Client: The target is a DNA polymerase beta domain protein region from the Terrabacteria group.

Target: MTTTLNRNFNVPLKKIAEFCHKWEIIEFAVFGSILRDDFSSDSDIDCLVKFSENSYWSLFDRVKMKEELALILNRKVDLVNRKSIENSENWLRKQEILKTNKVIYVKE

Starting minibinder: SLEEERAFEELSERYFYAVDQATLGPEAVRKAIKELKRIREEAKKYKSELFQRLAKLVDERIARLKAQ

Backbone model:
Amino acid sequence: MTTTLNRNFNVPLKKIAEFCHKWEIIEFAVFGSILRDDFSSDSDIDCLVKFSENSYWSLFDRVKMKEELALILNRKVDLVNRKSIENSENWLRKQEILKTNKVIYVKE
Amino acid sequence: SLEEERAFEELSERYFYAVDQATLGPEAVRKAIKELKRIREEAKKYKSELFQRLAKLVDERIARLKAQ
């Protein structure tokens, strides 16, 4: 099953759910240009993820995570930790991301 | 060594933070590139393969940020 986030892009929901289960991600969302008219074939996909409280991933785990997600989405990705955005001093920008992101997976 | 392990963890945490912050806009990108350059210079002080891999990741990210 897929869902359409942009005119030219569908998200494979089952593969995203499997990815999130593997990496202990409890919420998966997208933000940025994929939700806007300026999304192009050259645009990266900005993904906002919330990890389980008890998970801990090394630098190289995060690299592997990003590589796996890029294969699933068939596009370069940025995999952004939601906690890092919530802790940002740039309050205006973080509110935009936190209010306008589109959640596509939530762990039940 | 324990000192090297601590340094690698600190640099890795700084890397993640810088990369995540770069999503906040053009000024944040410029700040992230400055921090990534500092991380690269710190990583180059160590000879182990872990630090060499970190420095390579940093260089790749700087190039990507400059291209957008």

Consultant: None of these binders has been made or tested; structures and binding effects alike are predictions.

Client: Is binding impaired by Phe8→Ile in the binder's first helix?

Consultant: Yes, it is predicted to be impaired. Phe8 rests against target Phe60, and the mutant has no reliable bound pose. A smaller, branched side chain may be a poor substitute for that ring.

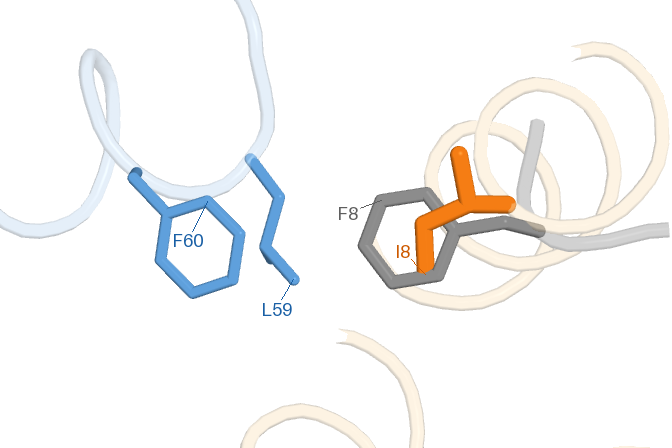
Phe8→Ile near target Leu59 and Phe60, with the old side chain gray, the new one orange and target residues blue. Only one of the repeated predictions is pictured each time, with dashes for its possible hydrogen bonds; only those that persist from model to model count as bonds in the text.

Client: If Asp20→Phe, also in helix 1, were the only change, would binding stay the same?

Consultant: No, predicted binding decreases. Asp20 sits against target Val80 and Ser84, where a bulky nonpolar ring may not fit, though the mutant's placement is too uncertain to tell.

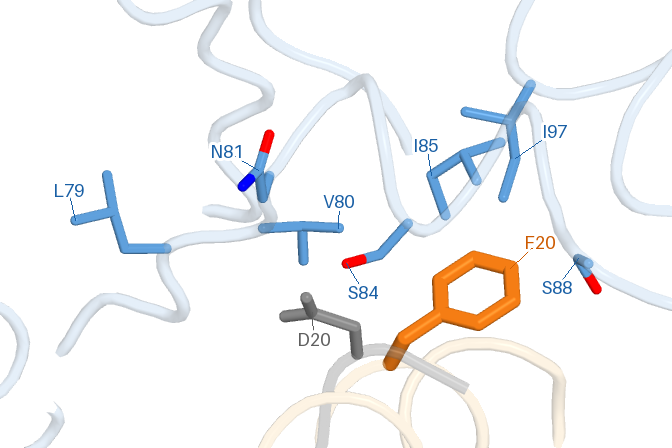
Asp20→Phe near target Val80, Asn81 and Ser84.

Client: Is the Arg64→Asp mutant, in helix 3, worse than the start?

Consultant: No, it is predicted to be equivalent, so Arg64 stays. Arginine forms salt bridges with target Asp44 and Asp78 and hydrogen-bonds to Val77's backbone, but lies near positive Lys66. Aspartate pairs with target Lys76 instead, and with other contacts shifting too, gains and losses may cancel.

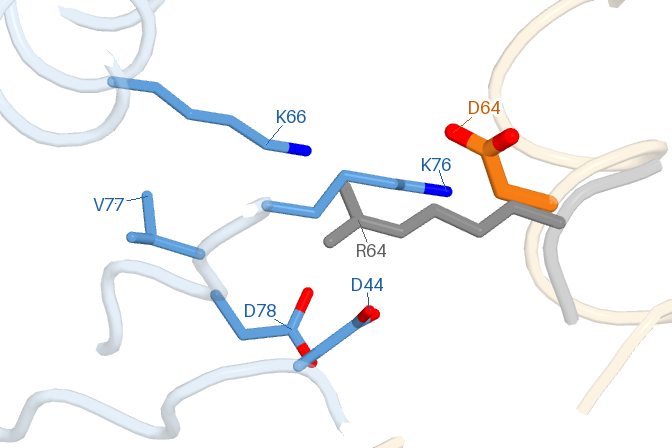
Arg64→Asp near target Asp44, Lys66, Lys76 and Asp78.

Client: Assume Arg61→Glu is introduced in helix 3. Is binding predicted to drop?

Consultant: No, it's predicted to rise, making this the best design so far. Arg61 pairs with target Asp78 but sits close to target Lys66. Glutamate makes no lasting contact, so relief from charge repulsion probably outweighs the lost salt bridge.

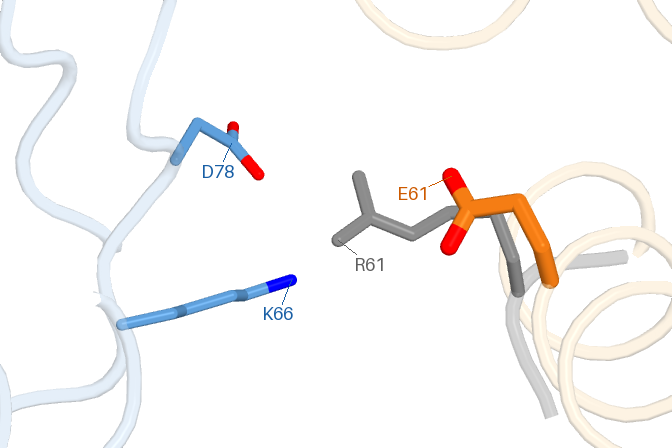
Arg61→Glu near target Lys66 and Asp78.

Client: Does adding Asp20→Leu make a stronger binder?

Consultant: No, a far weaker one is predicted, with no dependable pose. Here Asp20 hydrogen-bonds to target Ser84 and the backbone of Asn81. Leucine is similar in size but its side chain cannot make those bonds, a likely reason.

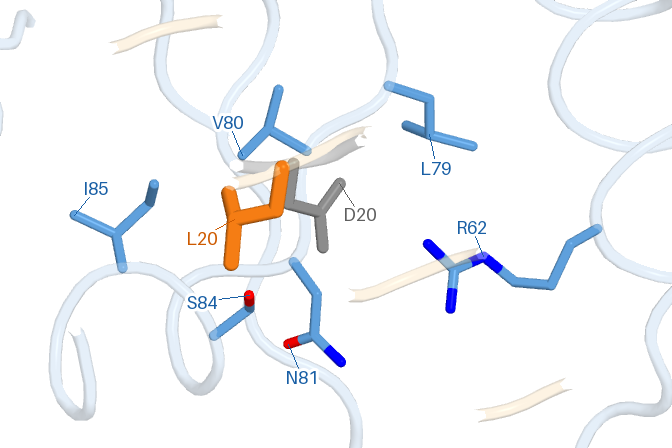
Asp20→Leu, overlaid on the earlier pose, near target Arg62, Asn81 and Ser84.

Client: Does Phe8→Trp impair binding?

Consultant: Yes, modelled binding suffers. Both rings touch target Leu59 and Phe60, so the contacts don't explain the loss. Phe8 stays.

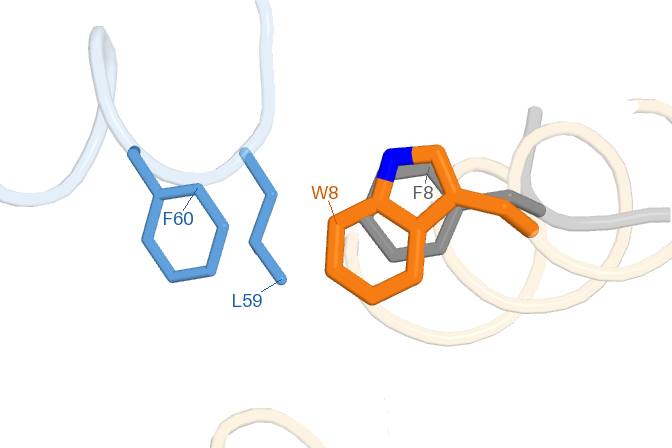
Phe8→Trp near target Leu59 and Phe60.

Client: With Thr23→Ala in helix 1 as the only difference from the best design so far, would binding be unchanged?

Consultant: No, it is expected to increase, and the swap is kept. Alanine retains threonine's contact with target Phe31 and adds Val80, while binder Asp20 and Leu24 gain contacts with target Asn81 and Lys94, respectively. The smaller side chain may let the helix settle closer.

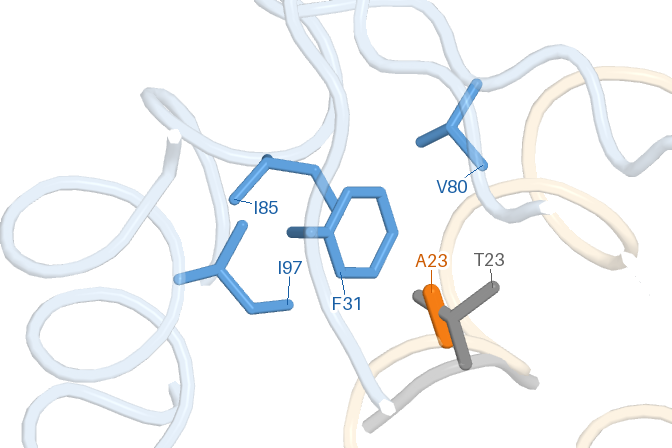
Thr23→Ala near target Phe31 and Val80.

Client: Is the neighbouring Leu24→Trp mutant worse at binding?

Consultant: Yes, far worse in the prediction. Leu24 nestles against target Ile85, Arg93 and Lys94, and its backbone hydrogen-bonds to Arg93. The mutant cannot be placed reliably, perhaps because tryptophan is too large for that space.

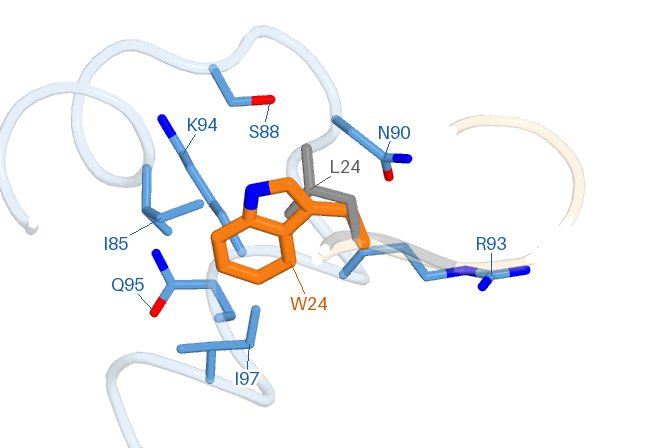
Leu24→Trp, overlaid on the earlier pose, near target Ile85, Arg93 and Lys94.

Client: Suppose Phe16→Asn goes into helix 1. Does predicted binding drop?

Consultant: No, it's predicted to rise sharply, giving a new best design so far. Phenylalanine lies against target Ser58, Leu59 and Arg62; asparagine keeps Leu59 and hydrogen-bonds to the backbone of target Trp57. Binder Ser12 gains a bond to target Leu59's backbone, Phe8 touches that leucine, and Tyr17 meets target Ser84, although Ala23 leaves target Phe31. A short amide seems to suit this stretch of exposed backbone.

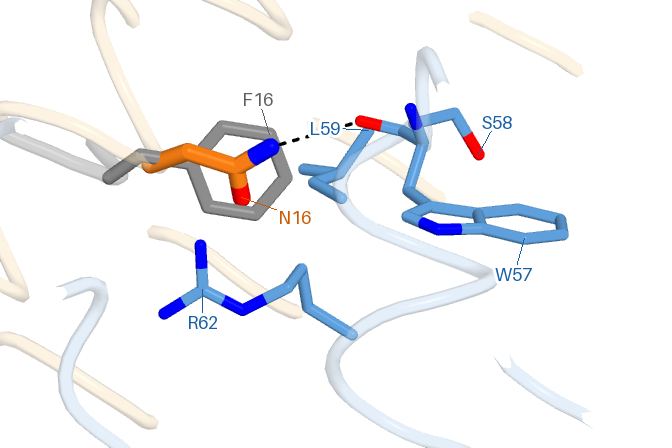
Phe16→Asn near target Trp57, Ser58, Leu59 and Arg62.

Client: Is the Asn16→Gln mutant stronger than that design?

Consultant: No, it is modelled as weaker. Glutamine hydrogen-bonds to target Arg62 instead of Trp57, and the contacts just gained by binder Phe8 and Tyr17 disappear, along with Ser12's bond. One extra carbon apparently misplaces the amide.

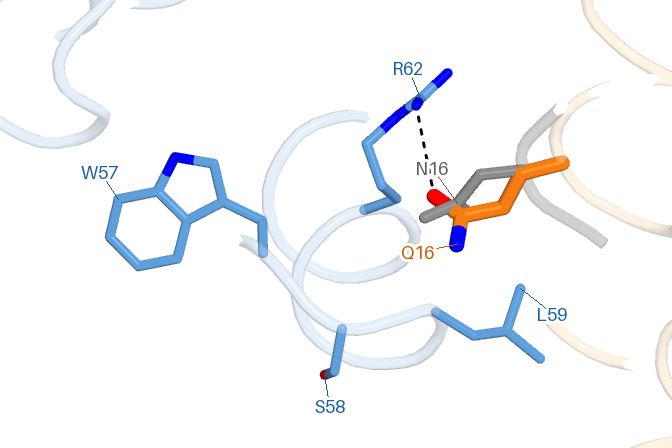
Asn16→Gln near target Trp57, Leu59 and Arg62.

Client: Is binding impaired by Leu50→Glu in helix 3?

Consultant: No, it is predicted to be preserved. Leucine leans on target Phe60 while glutamate only grazes it, suggesting that this contact contributes little. Leu50 stays.

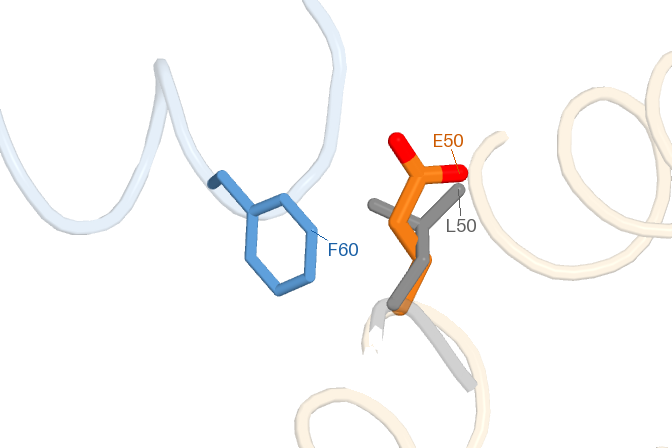
Leu50→Glu near target Phe60.

Client: If Leu57→Glu, in the same helix, were the only change, would binding hold?

Consultant: No, computed binding falls steeply, and no trustworthy pose emerges. Binder Leu57 covers target Leu59, Phe60 and Val63, and burying a charge against that oily patch is probably costly.

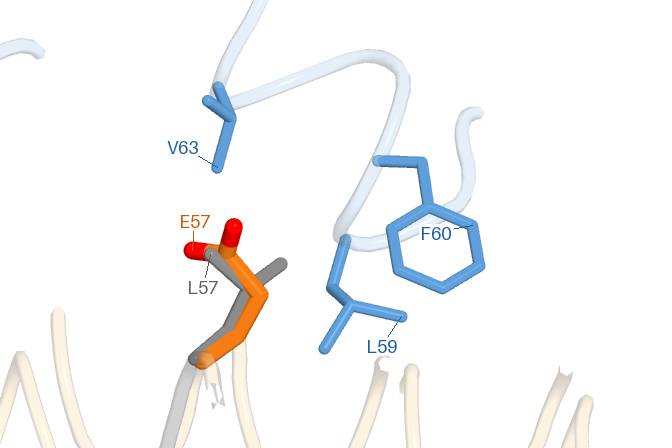
Leu57→Glu, overlaid on the earlier pose, near target Leu59, Phe60 and Val63.

Client: Is the Tyr17→Lys mutant, in helix 1, worse than the best design so far?

Consultant: No, the two are predicted to be about equal, and Tyr17 stays. Lysine hardly reaches target Ser84, where tyrosine rests, and binder Gln21 loses its hydrogen bond to target Ser88. Neither contact appears essential.

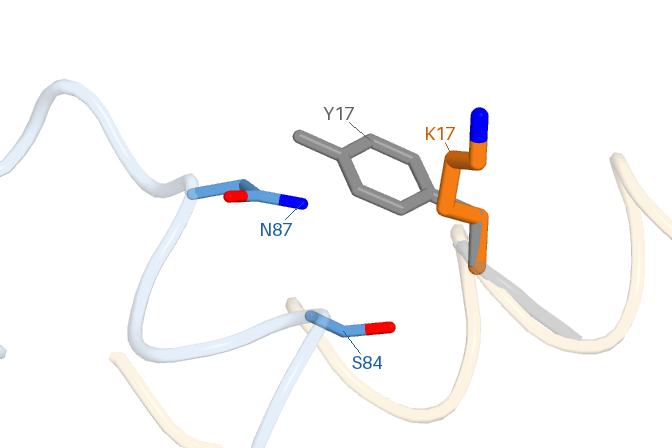
Tyr17→Lys near target Ser84 and Asn87.

Client: Assume Asn16→His is introduced. Is binding predicted to drop?

Consultant: Yes, a large drop is predicted. Histidine touches target Leu59 and Arg62, much as phenylalanine does. The bond to target Trp57 goes, as does binder Ser12's bond to Leu59, so a ring here may prevent the close approach to the target's backbone.

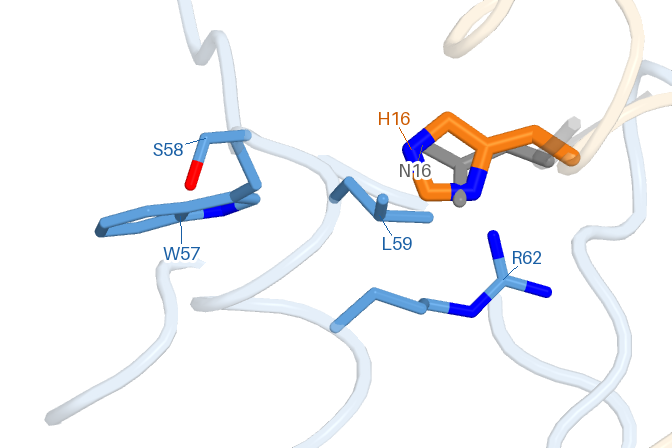
Asn16→His near target Trp57, Leu59 and Arg62.

Client: Is the Asp20→Glu mutant a stronger binder?

Consultant: No, it is computed to be far weaker. Glutamate keeps all of aspartate's contacts, which now include a salt bridge with target Arg62. However, binder Ser12 and Asn16 lose their bonds to the target's backbone, suggesting that the longer side chain displaces the helix.

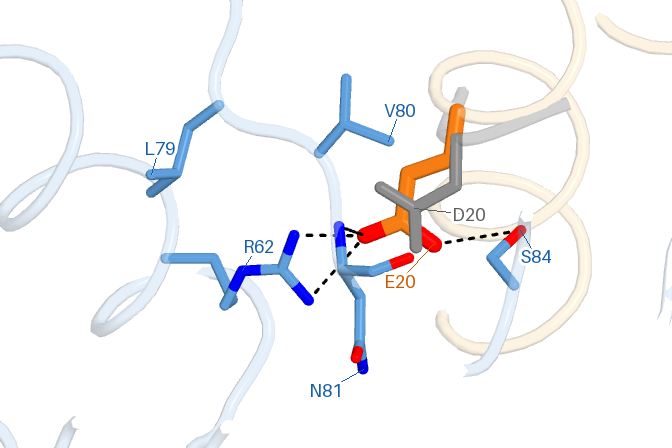
Asp20→Glu near target Arg62, Val80, Asn81 and Ser84.

Client: Does Leu24→Ser impair binding?

Consultant: Yes, severely, according to the prediction. Serine hydrogen-bonds to target Ser88 and, through its backbone, to Asn90, but gives up leucine's contacts with Ile85, Arg93 and Lys94. Those polar bonds apparently cannot replace the nonpolar packing.

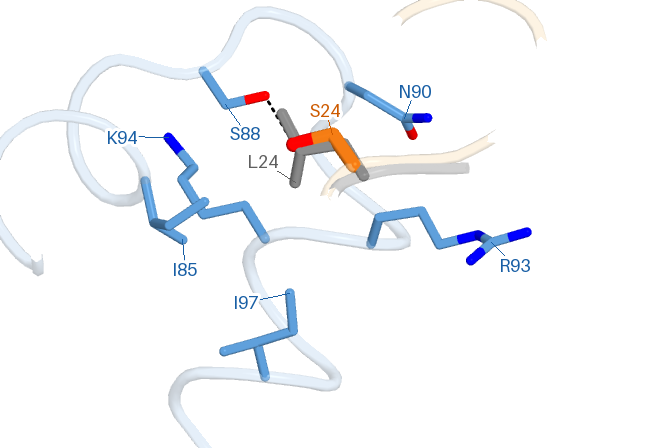
Leu24→Ser near target Ile85, Ser88, Asn90 and Arg93.

Client: If Leu57→Thr were the only difference from the best design so far, would binding remain the same?

Consultant: No, predicted binding increases, and the swap is kept. Threonine touches target Leu59 but no longer Phe60 or Val63, and binder Asn16 also loses its contact with Leu59. These losses don't explain the gain.

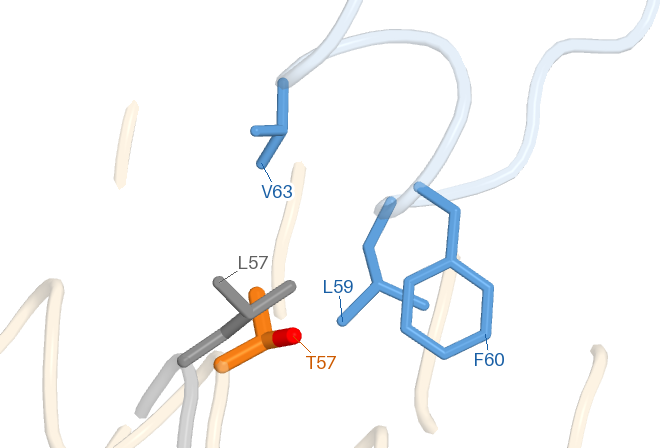
Leu57→Thr near target Leu59, Phe60 and Val63.

Client: Which design is best overall?

Consultant: The one combining Arg61→Glu, Thr23→Ala, Phe16→Asn and Leu57→Thr. It is predicted to bind far better than the start, with a confidently modelled interface.

Its sequence: SLEEERAFEELSERYNYAVDQAALGPEAVRKAIKELKRIREEAKKYKSELFQRLAKTVDEEIARLKAQ

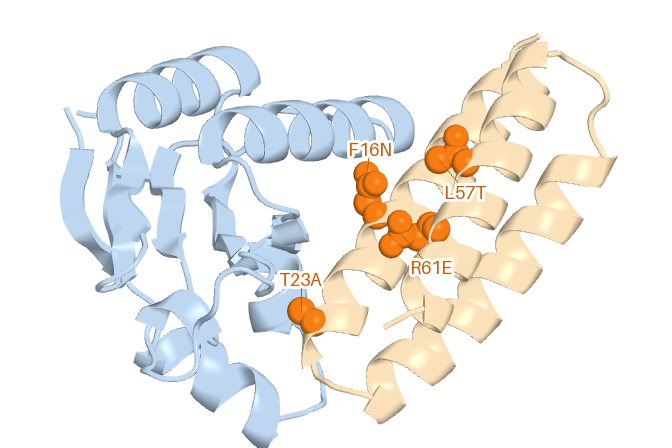
The final complex, with the target pale blue, the binder pale orange and side chains that differ from the start as orange spheres.

Client: What does this target want from a binder?

Consultant: The predictions favor a closely fitted first helix: phenylalanine at 8 against target Leu59 and Phe60, asparagine at 16 for target Trp57's backbone, and aspartate at 20 for target Arg62, Asn81 and Ser84. Further along, they favor a small alanine at 23 beside target Val80, and leucine at 24 against target Ile85, Arg93 and Lys94.

In helix 3, they prefer threonine at 57 beside target Leu59, and glutamate over arginine at 61, near target Lys66. Binder positions 17, 50 and 64 each tolerate the one swap tried.

They disfavor isoleucine or tryptophan at 8, rings or a longer amide at 16, nonpolar or longer side chains at 20, very bulky or small polar ones at 24, and a negative charge at 57.